A leucine on a helix of the target, a KaiC-like domain-containing protein, lay cupped by hydrophobic side chains of the starting design, with charged residues close by along the same helix. That design was a helical minibinder of 66 residues.

Target sequence: MSIKDTAQSIIKSINGGDTLTSISLSAENFHEDTVKLVSVLVGKKLGGIYVTTSRPSSHIRAELEEAGADLSDLYFVDLVSMTVGGNTSDARTLFIESPTMLESILLNITLLERRLKSKRRFVMFDSVNGLSIYSEPKVLREFINVLGNSMRIKEIYSMLMTVKEQTDEELSSALNLLSDKMIGE

Starting binder sequence: MKKEDKEKDELLEKAMEILPEFMSPKTVEEVYEEFKNRSLEELKELYEEWAEIYKEFRGRFRKRRR

Backbone model:
């Protein structure tokens, strides 16, 4: 499945009323393809929240800007920059110390979603694999379930990004059970 | 001082008791300044949601297997 086909499937999923979707991408182009997906969504005037466990939000923002994306209704939850001693000053970003406090991610999302201007909204998690390093599978599964229920109530489209080569069968099975749709490779 | 302003100040104090557990000190400052500019109704809704998240999941997500 090409990234263009993946983006089309995401748009169909949104229009079909899905609210929690797992997106599987290969490791080779994972970051580049994730930026392309976000660029498509903001290009369609969705407002969004990008939760990053993989790279500093400043790097992701720079790549989106280089791609010509309109970031005016895009916000970040950054679980990386504090750990690596990066810049933690940005008006569109909330910084938290680490992914070991999963409830803090949800709390920060609730703050940022109130800043979104568009009625069509998404949350992207880059990545579930990053969260799985720090949490027992049962704890992560319960978090995803609580997240999914919260986002359904708020009518926010949630994308759980997974790296295909790093996703074991237990995680894949949990995502399939909890998600409205599985998309990608 | 209006009753609404006093109630808002009380909510702000309650929020400041929990936010440092979830955010960097700089982010807490930014959130606090934003909260001062929100209506009492918005603050009530947000605080109630945060309190529910905090109560429901506090021990689950902080207590990990070693």

Every structure and outcome described here was computed by a predictive model, and none was measured. Each candidate carried mutations in the binder and was compared with the parent sequence, meaning the best design up to that point.

Against the parent sequence, p.Glu30Met was predicted to tie on binding. Glu30, in the binder's second helix, had no stable contact with the target, and methionine only brushed target Thr93 and Leu94. The backbone hydrogen bond of binder Phe22 moved from target Asn108 to Ser104, binder Lys26 gained a hydrogen bond to target Thr88, and binder Ser24 lost its backbone bond to target Phe95. These exchanges may have cancelled out, and the mutation was not kept.

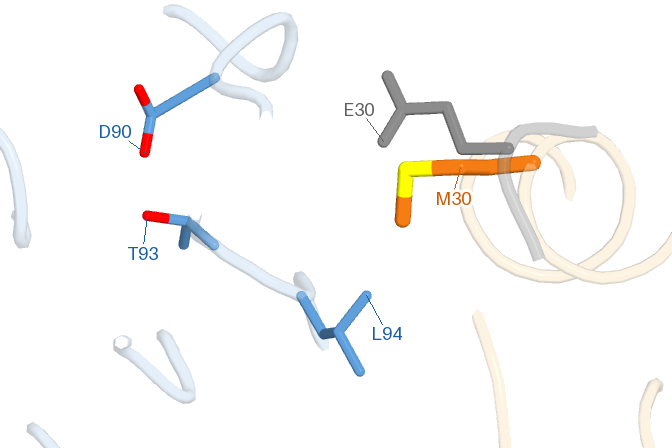
The site of p.Glu30Met, with the old side chain in gray, the new one in orange, and target Asp90, Thr93 and Leu94 in blue. Here and below, any dashes link polar atoms that lie close in one sampled model; the discussion ignores those that don't recur across predictions.

The mutation p.Arg64Lys was likely a wash for predicted binding. Neither side chain held a lasting contact with the target from this position near the end of the binder's third helix. The swap also preserved the positive charge, leaving little to change at the interface. The parent sequence stayed as it was.

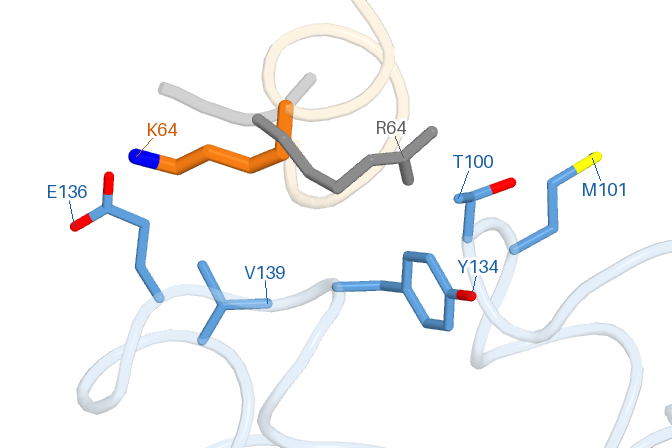
The site of p.Arg64Lys, with target Thr100, Met101, Tyr134, Glu136 and Val139.

When p.Phe61Trp and p.Arg62Ser were introduced together, modelled binding held steady. In the third helix, binder Phe61 lay against target Leu102, Glu103 and Val139, and the larger tryptophan reached Phe143 and Val146 as well. Binder Arg62 had only grazed target Met101 and Glu103, whereas serine formed a hydrogen bond to Glu103. Elsewhere, binder Phe22 came off target Met101 and binder Met23 came off target Asn108. The added contacts brought no net benefit, and neither mutation was retained.

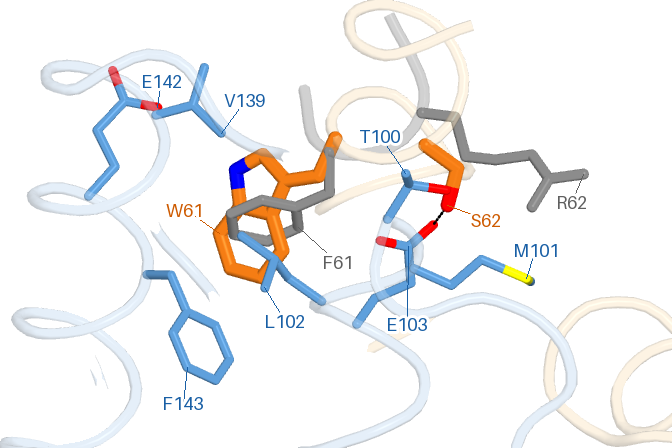
The sites of p.Phe61Trp and p.Arg62Ser, with target residues including Met101, Leu102, Glu103, Val139 and Phe143.

The expected effect of p.Glu34Asp was that binding got neither stronger nor weaker. Glu34, in the binder's second helix, formed a salt bridge with target Arg115. Aspartate offered the same charge on a shorter side chain, but this candidate could not be placed reliably on the target, so the fate of the bridge was unknown. Glutamate remained.

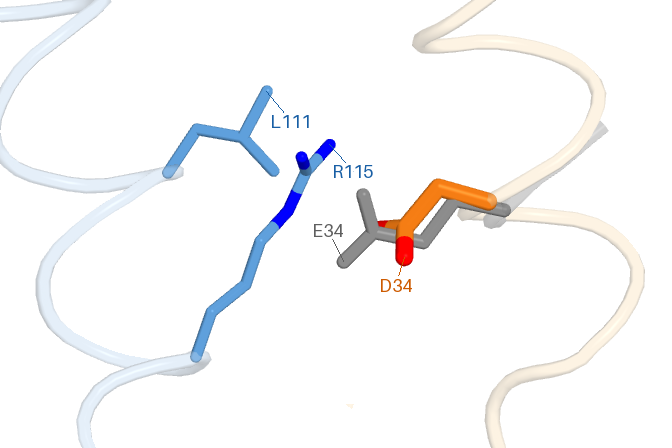
The site of p.Glu34Asp, with target Leu111 and Arg115.

Once p.Phe57Tyr was made, the computed interaction was preserved at about the level of the parent sequence. Phe57, in the binder's third helix, rested on target Glu103 and Val146. Tyrosine kept Val146 and met Leu106 in place of Glu103, while binder Gly59 gained a backbone hydrogen bond to target Glu103. The site seemed to accommodate a hydroxyl on the aromatic ring without rewarding it, and phenylalanine stayed.

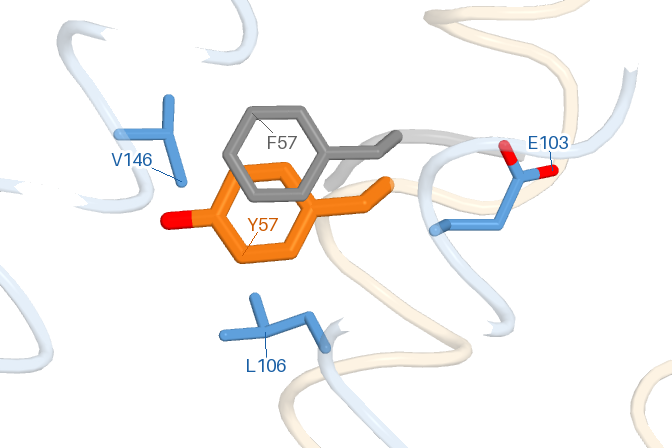
The site of p.Phe57Tyr, with target Glu103, Leu106 and Val146.

Set against the parent sequence, p.Phe22Ala likely tied on predicted binding. Phe22, in the binder's first helix, covered target Met101, Glu103, Ser104 and Leu107 and made a backbone hydrogen bond to Asn108. Removing such a ring would ordinarily be costly, so the contacts did not explain the tie. The candidate's position on the target was also uncertain, making this weak evidence that the ring was dispensable. The mutation was dropped.

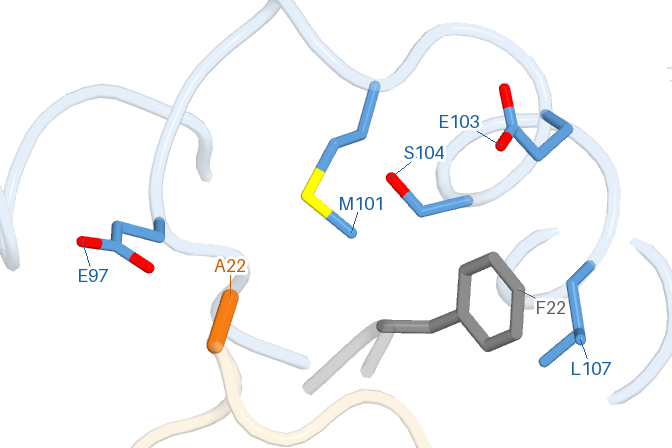
The p.Phe22Ala candidate overlaid on the pose of the parent sequence, with target Glu97, Met101, Glu103, Ser104 and Leu107.

The pair p.Val31Met and p.Phe61Leu was predicted to be a wash. In the parent sequence, binder Val31 met target Leu111 from the second helix, and binder Phe61 met target Leu102, Glu103 and Val139. Both replacements were still hydrophobic, which might account for the tie, but the modelled complex was too uncertain to show their contacts. Neither was carried forward.

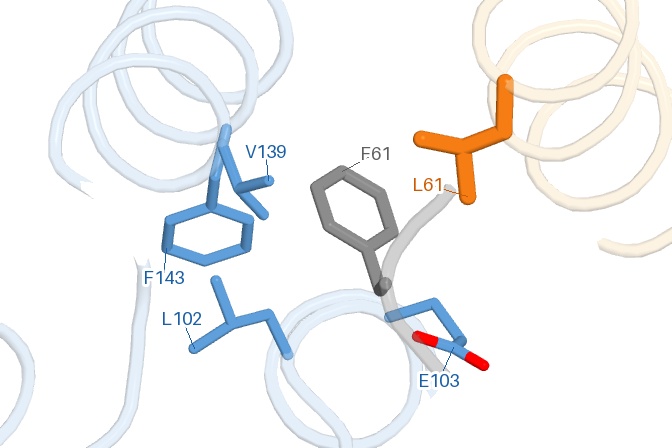
The p.Phe61Leu mutation, with the candidate overlaid on the pose of the parent sequence, beside target Leu102, Glu103, Val139 and Phe143.

When p.Lys26Ile and p.Tyr54His were introduced, predicted binding improved. Binder Lys26, early in the second helix, had leaned on target Ser89, and isoleucine only skimmed target Thr88. In the third helix, binder Tyr54 had no consistent partner, but histidine lay against target Glu103 and formed a hydrogen bond with it. Binder Phe22 shifted its packing from target Met101 and Glu103 to Asn108, which binder Met23 no longer pressed against. A compact hydrogen bond donor facing an acidic residue was a plausible source of the gain, although neither mutation was tested alone. Both entered the parent sequence.

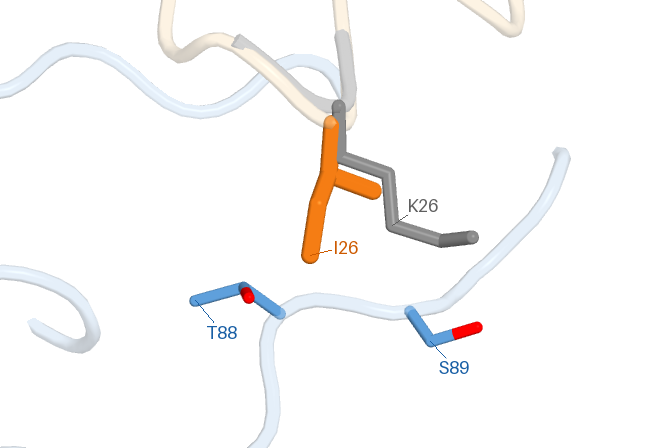
The site of p.Lys26Ile, with target Thr88 and Ser89.

The computed effect of p.Arg60Lys was to leave binding about as strong as before. Arg60, in the binder's third helix, formed a salt bridge with target Glu142 and lay against Val146. Lysine kept only the Val146 contact. A close approach between the positive charges of binder Arg38 and target Arg114 also disappeared, so either the changes offset each other or the bridge mattered little. Arginine was retained.

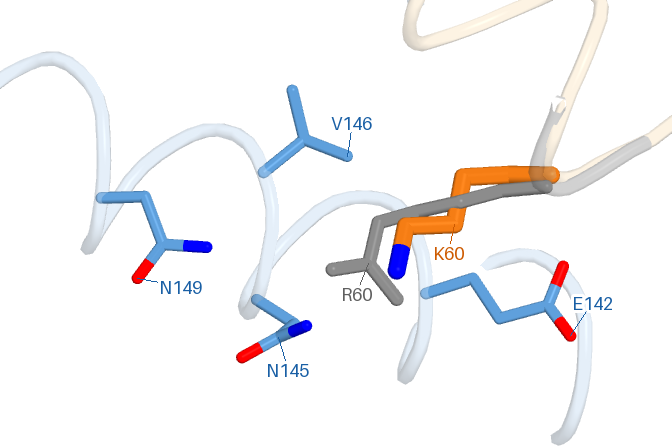
The site of p.Arg60Lys, with target Glu142, Asn145, Val146 and Asn149.

Once p.Thr27Asp was made, the predicted interaction was greatly strengthened. Near the start of the binder's second helix, threonine and aspartate both rested on target Leu94 and formed a hydrogen bond to the backbone of Phe95, in a target strand. The crowding of like charges between binder Arg38 and target Arg114 went away, as did the salt bridge from binder Arg60 to target Glu142, but the same losses had just accompanied a tie. The contacts therefore did not explain the size of the gain. A carboxylate may have been a better acceptor for the strand's backbone NH, and a negative charge generally suits the first turn of a helix. This candidate became the parent sequence.

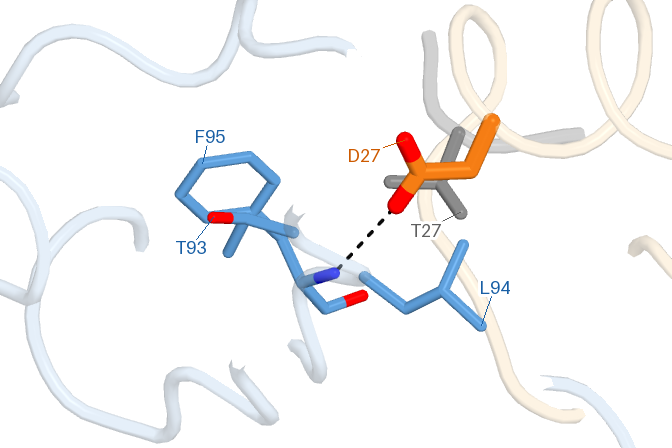
The site of p.Thr27Asp, with target Thr93, Leu94 and Phe95.

Against that parent sequence, p.Phe61Val was expected to tie on binding. Binder Phe61 by then lay on target Val139 and Glu142, and the smaller valine made no persistent contact. Together with the ties involving tryptophan and leucine, this suggested that packing at position 61 contributed little. The mutation was not adopted.

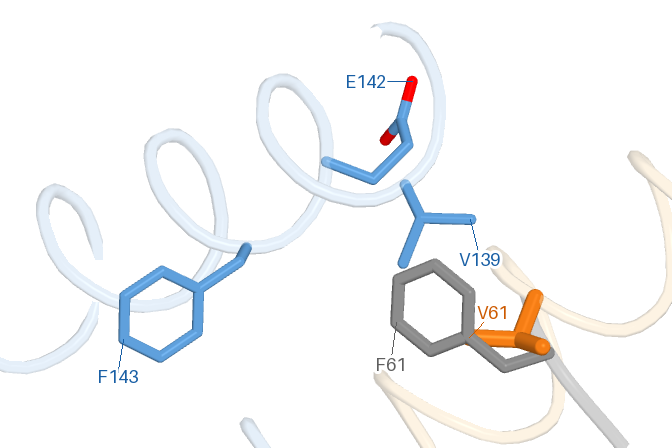
The site of p.Phe61Val, with target Val139, Glu142 and Phe143.

The combination of p.Glu30Asn and p.Ile53Leu was likely a large setback for modelled binding. Binder Glu30 had lightly touched target Asp90 and Ala91, and asparagine found no regular partner. At position 53 in the binder's third helix, leucine met target Leu106 and Leu107 just as isoleucine had. Binder Phe22, however, moved off target Asn108 and Leu111 and onto Glu103. The different branching of leucine may have altered how the helices sat, or asparagine, a poor helix former, may have unsettled the second helix. The two effects could not be separated, and both mutations were discarded.

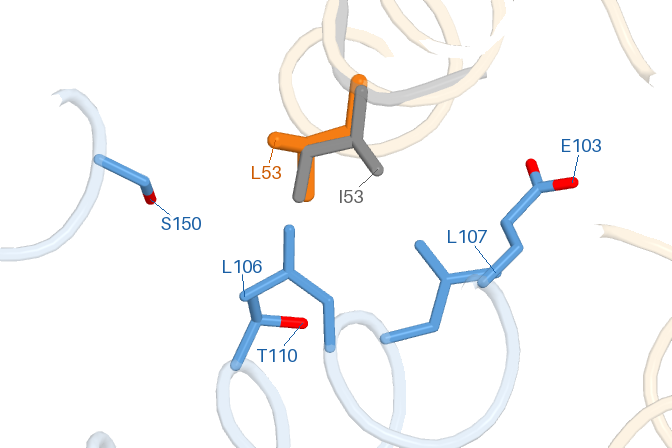
The site of p.Ile53Leu, with target Glu103, Leu106, Leu107, Thr110 and Ser150.

When p.Glu45Arg was introduced, predicted binding declined sharply. Both side chains made only glancing contact with target Arg114 from the binder's third helix, and binder Phe22 lost its packing against target Leu111. Charge was the most plausible explanation: an acid near the target's arginine had become another positive group, and repulsion does not require close packing. The parent sequence kept its glutamate.

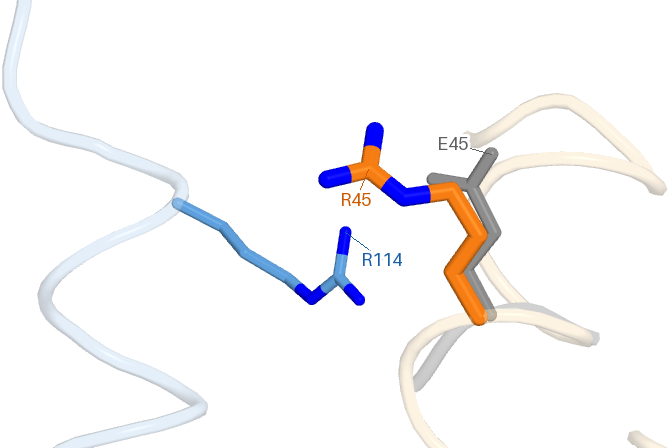
The site of p.Glu45Arg, with target Arg114.

The predicted effect of p.Met23Leu with p.Glu45Asp was that binding got stronger. Met23, in the loop after the binder's first helix, had only brushed target Phe95, Asn108 and Leu111, whereas leucine settled onto Leu111. Binder Asp45 kept the negative charge and the light contact with target Arg114, and binder Glu30 gained a salt bridge to target Arg115. Backbone hydrogen bonds were lost from binder Phe22 to target Asn108 and from binder Ser24 to target Phe95, and binder Leu46 left target Leu111. A snugger hydrophobic fit at position 23 could have outweighed those losses, but its share was not isolated. Both mutations were carried forward.

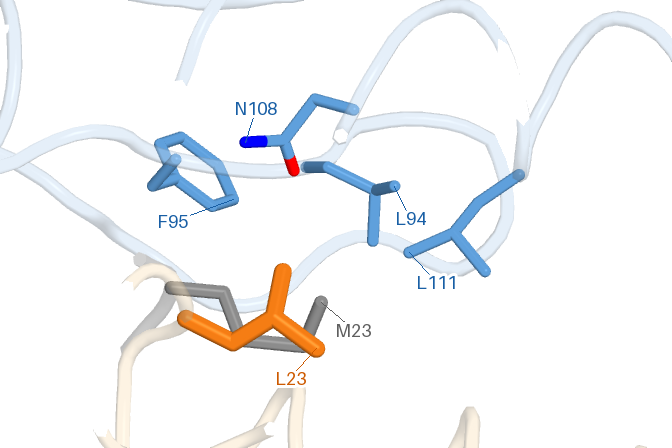
The site of p.Met23Leu, with target Leu94, Phe95, Asn108 and Leu111.

Once p.Phe57His and p.Arg60Lys were made, the modelled interaction was severely undermined. Binder Phe57 had spanned target Leu102, Glu103, Leu106, Phe143 and Val146, and histidine retained only Val146. Binder Lys60 kept the salt bridge to target Glu142 and leaned on that residue instead of Val146. The binder shifted as a whole: its Leu19 and Leu23 met target Leu107, its Phe22 left target Asn108 and Leu111 for Glu103, and its Glu30 lost the bridge to target Arg115. Since the lysine had tied in an earlier parent sequence, histidine was the likelier cause. Neither mutation was kept.

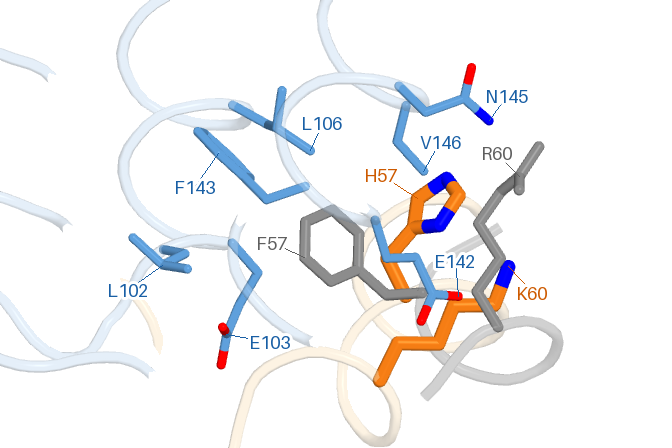
The sites of p.Phe57His and p.Arg60Lys, with target residues including Leu102, Glu103, Leu106, Glu142, Phe143 and Val146.

Against the parent sequence, p.Phe57His alone was predicted to lose heavily on binding. Histidine again held only target Val146, and the binder again shifted. Its Leu19 met target Leu107, and its Glu30 parted from target Arg115. Its Phe22 traded target Asn108 and Leu111 for Glu103 and a backbone hydrogen bond to Ser104. Histidine was thus enough to produce the loss. Given the earlier tie with tyrosine, the smaller, more polar imidazole probably failed to cover a mostly hydrophobic patch that suited a six-membered ring. The mutation was rejected.

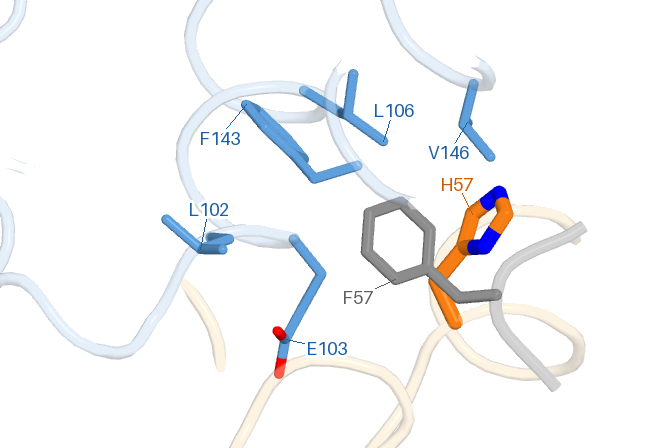
The site of p.Phe57His, with target Leu102, Glu103, Leu106, Phe143 and Val146.

The best design overall carried p.Met23Leu, p.Lys26Ile, p.Thr27Asp, p.Glu45Asp and p.Tyr54His. Its predicted binding was far better than that of the starting design, and its interface was modelled with confidence.

Final binder sequence: MKKEDKEKDELLEKAMEILPEFLSPIDVEEVYEEFKNRSLEELKDLYEEWAEIHKEFRGRFRKRRR

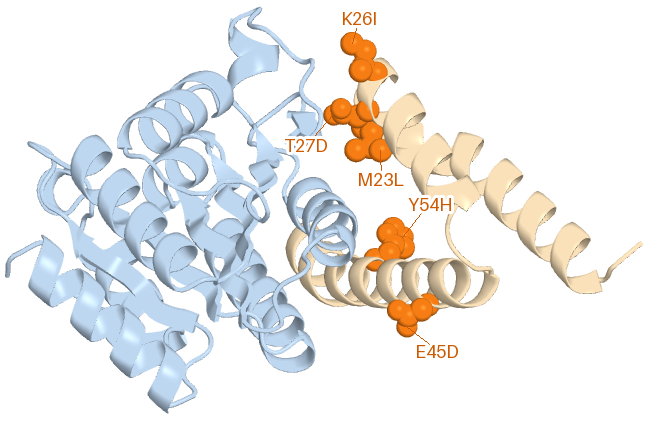
The whole final complex, with the target in pale blue, the binder in pale orange and the side chains that differ from the start as orange spheres.

The predictions favored a binder that covered the target's hydrophobic helical surface. At binder position 57 they preferred phenylalanine over target Leu102, Leu106, Phe143 and Val146, with tyrosine tolerated in the starting design. Binder Phe22, Leu23, Val31, Phe35 and Trp50 surrounded target Leu111, and binder Ile53 lay on target Leu106 and Leu107, although their individual contributions were not established.

Around that core, the clearest predicted preference was for aspartate at binder position 27, facing the backbone of target Phe95. Binder His54, bonded to target Glu103, was favored together with Ile26, and binder Leu23 together with Asp45. Acidic binder residues at 30, 34, 45 and 49 complemented the basic edge formed by target Arg114, Arg115 and Lys154, while binder positions 61 and 64 appeared permissive. The predictions argued against histidine at 57, arginine at 45, and the pairing of asparagine at 30 with leucine at 53.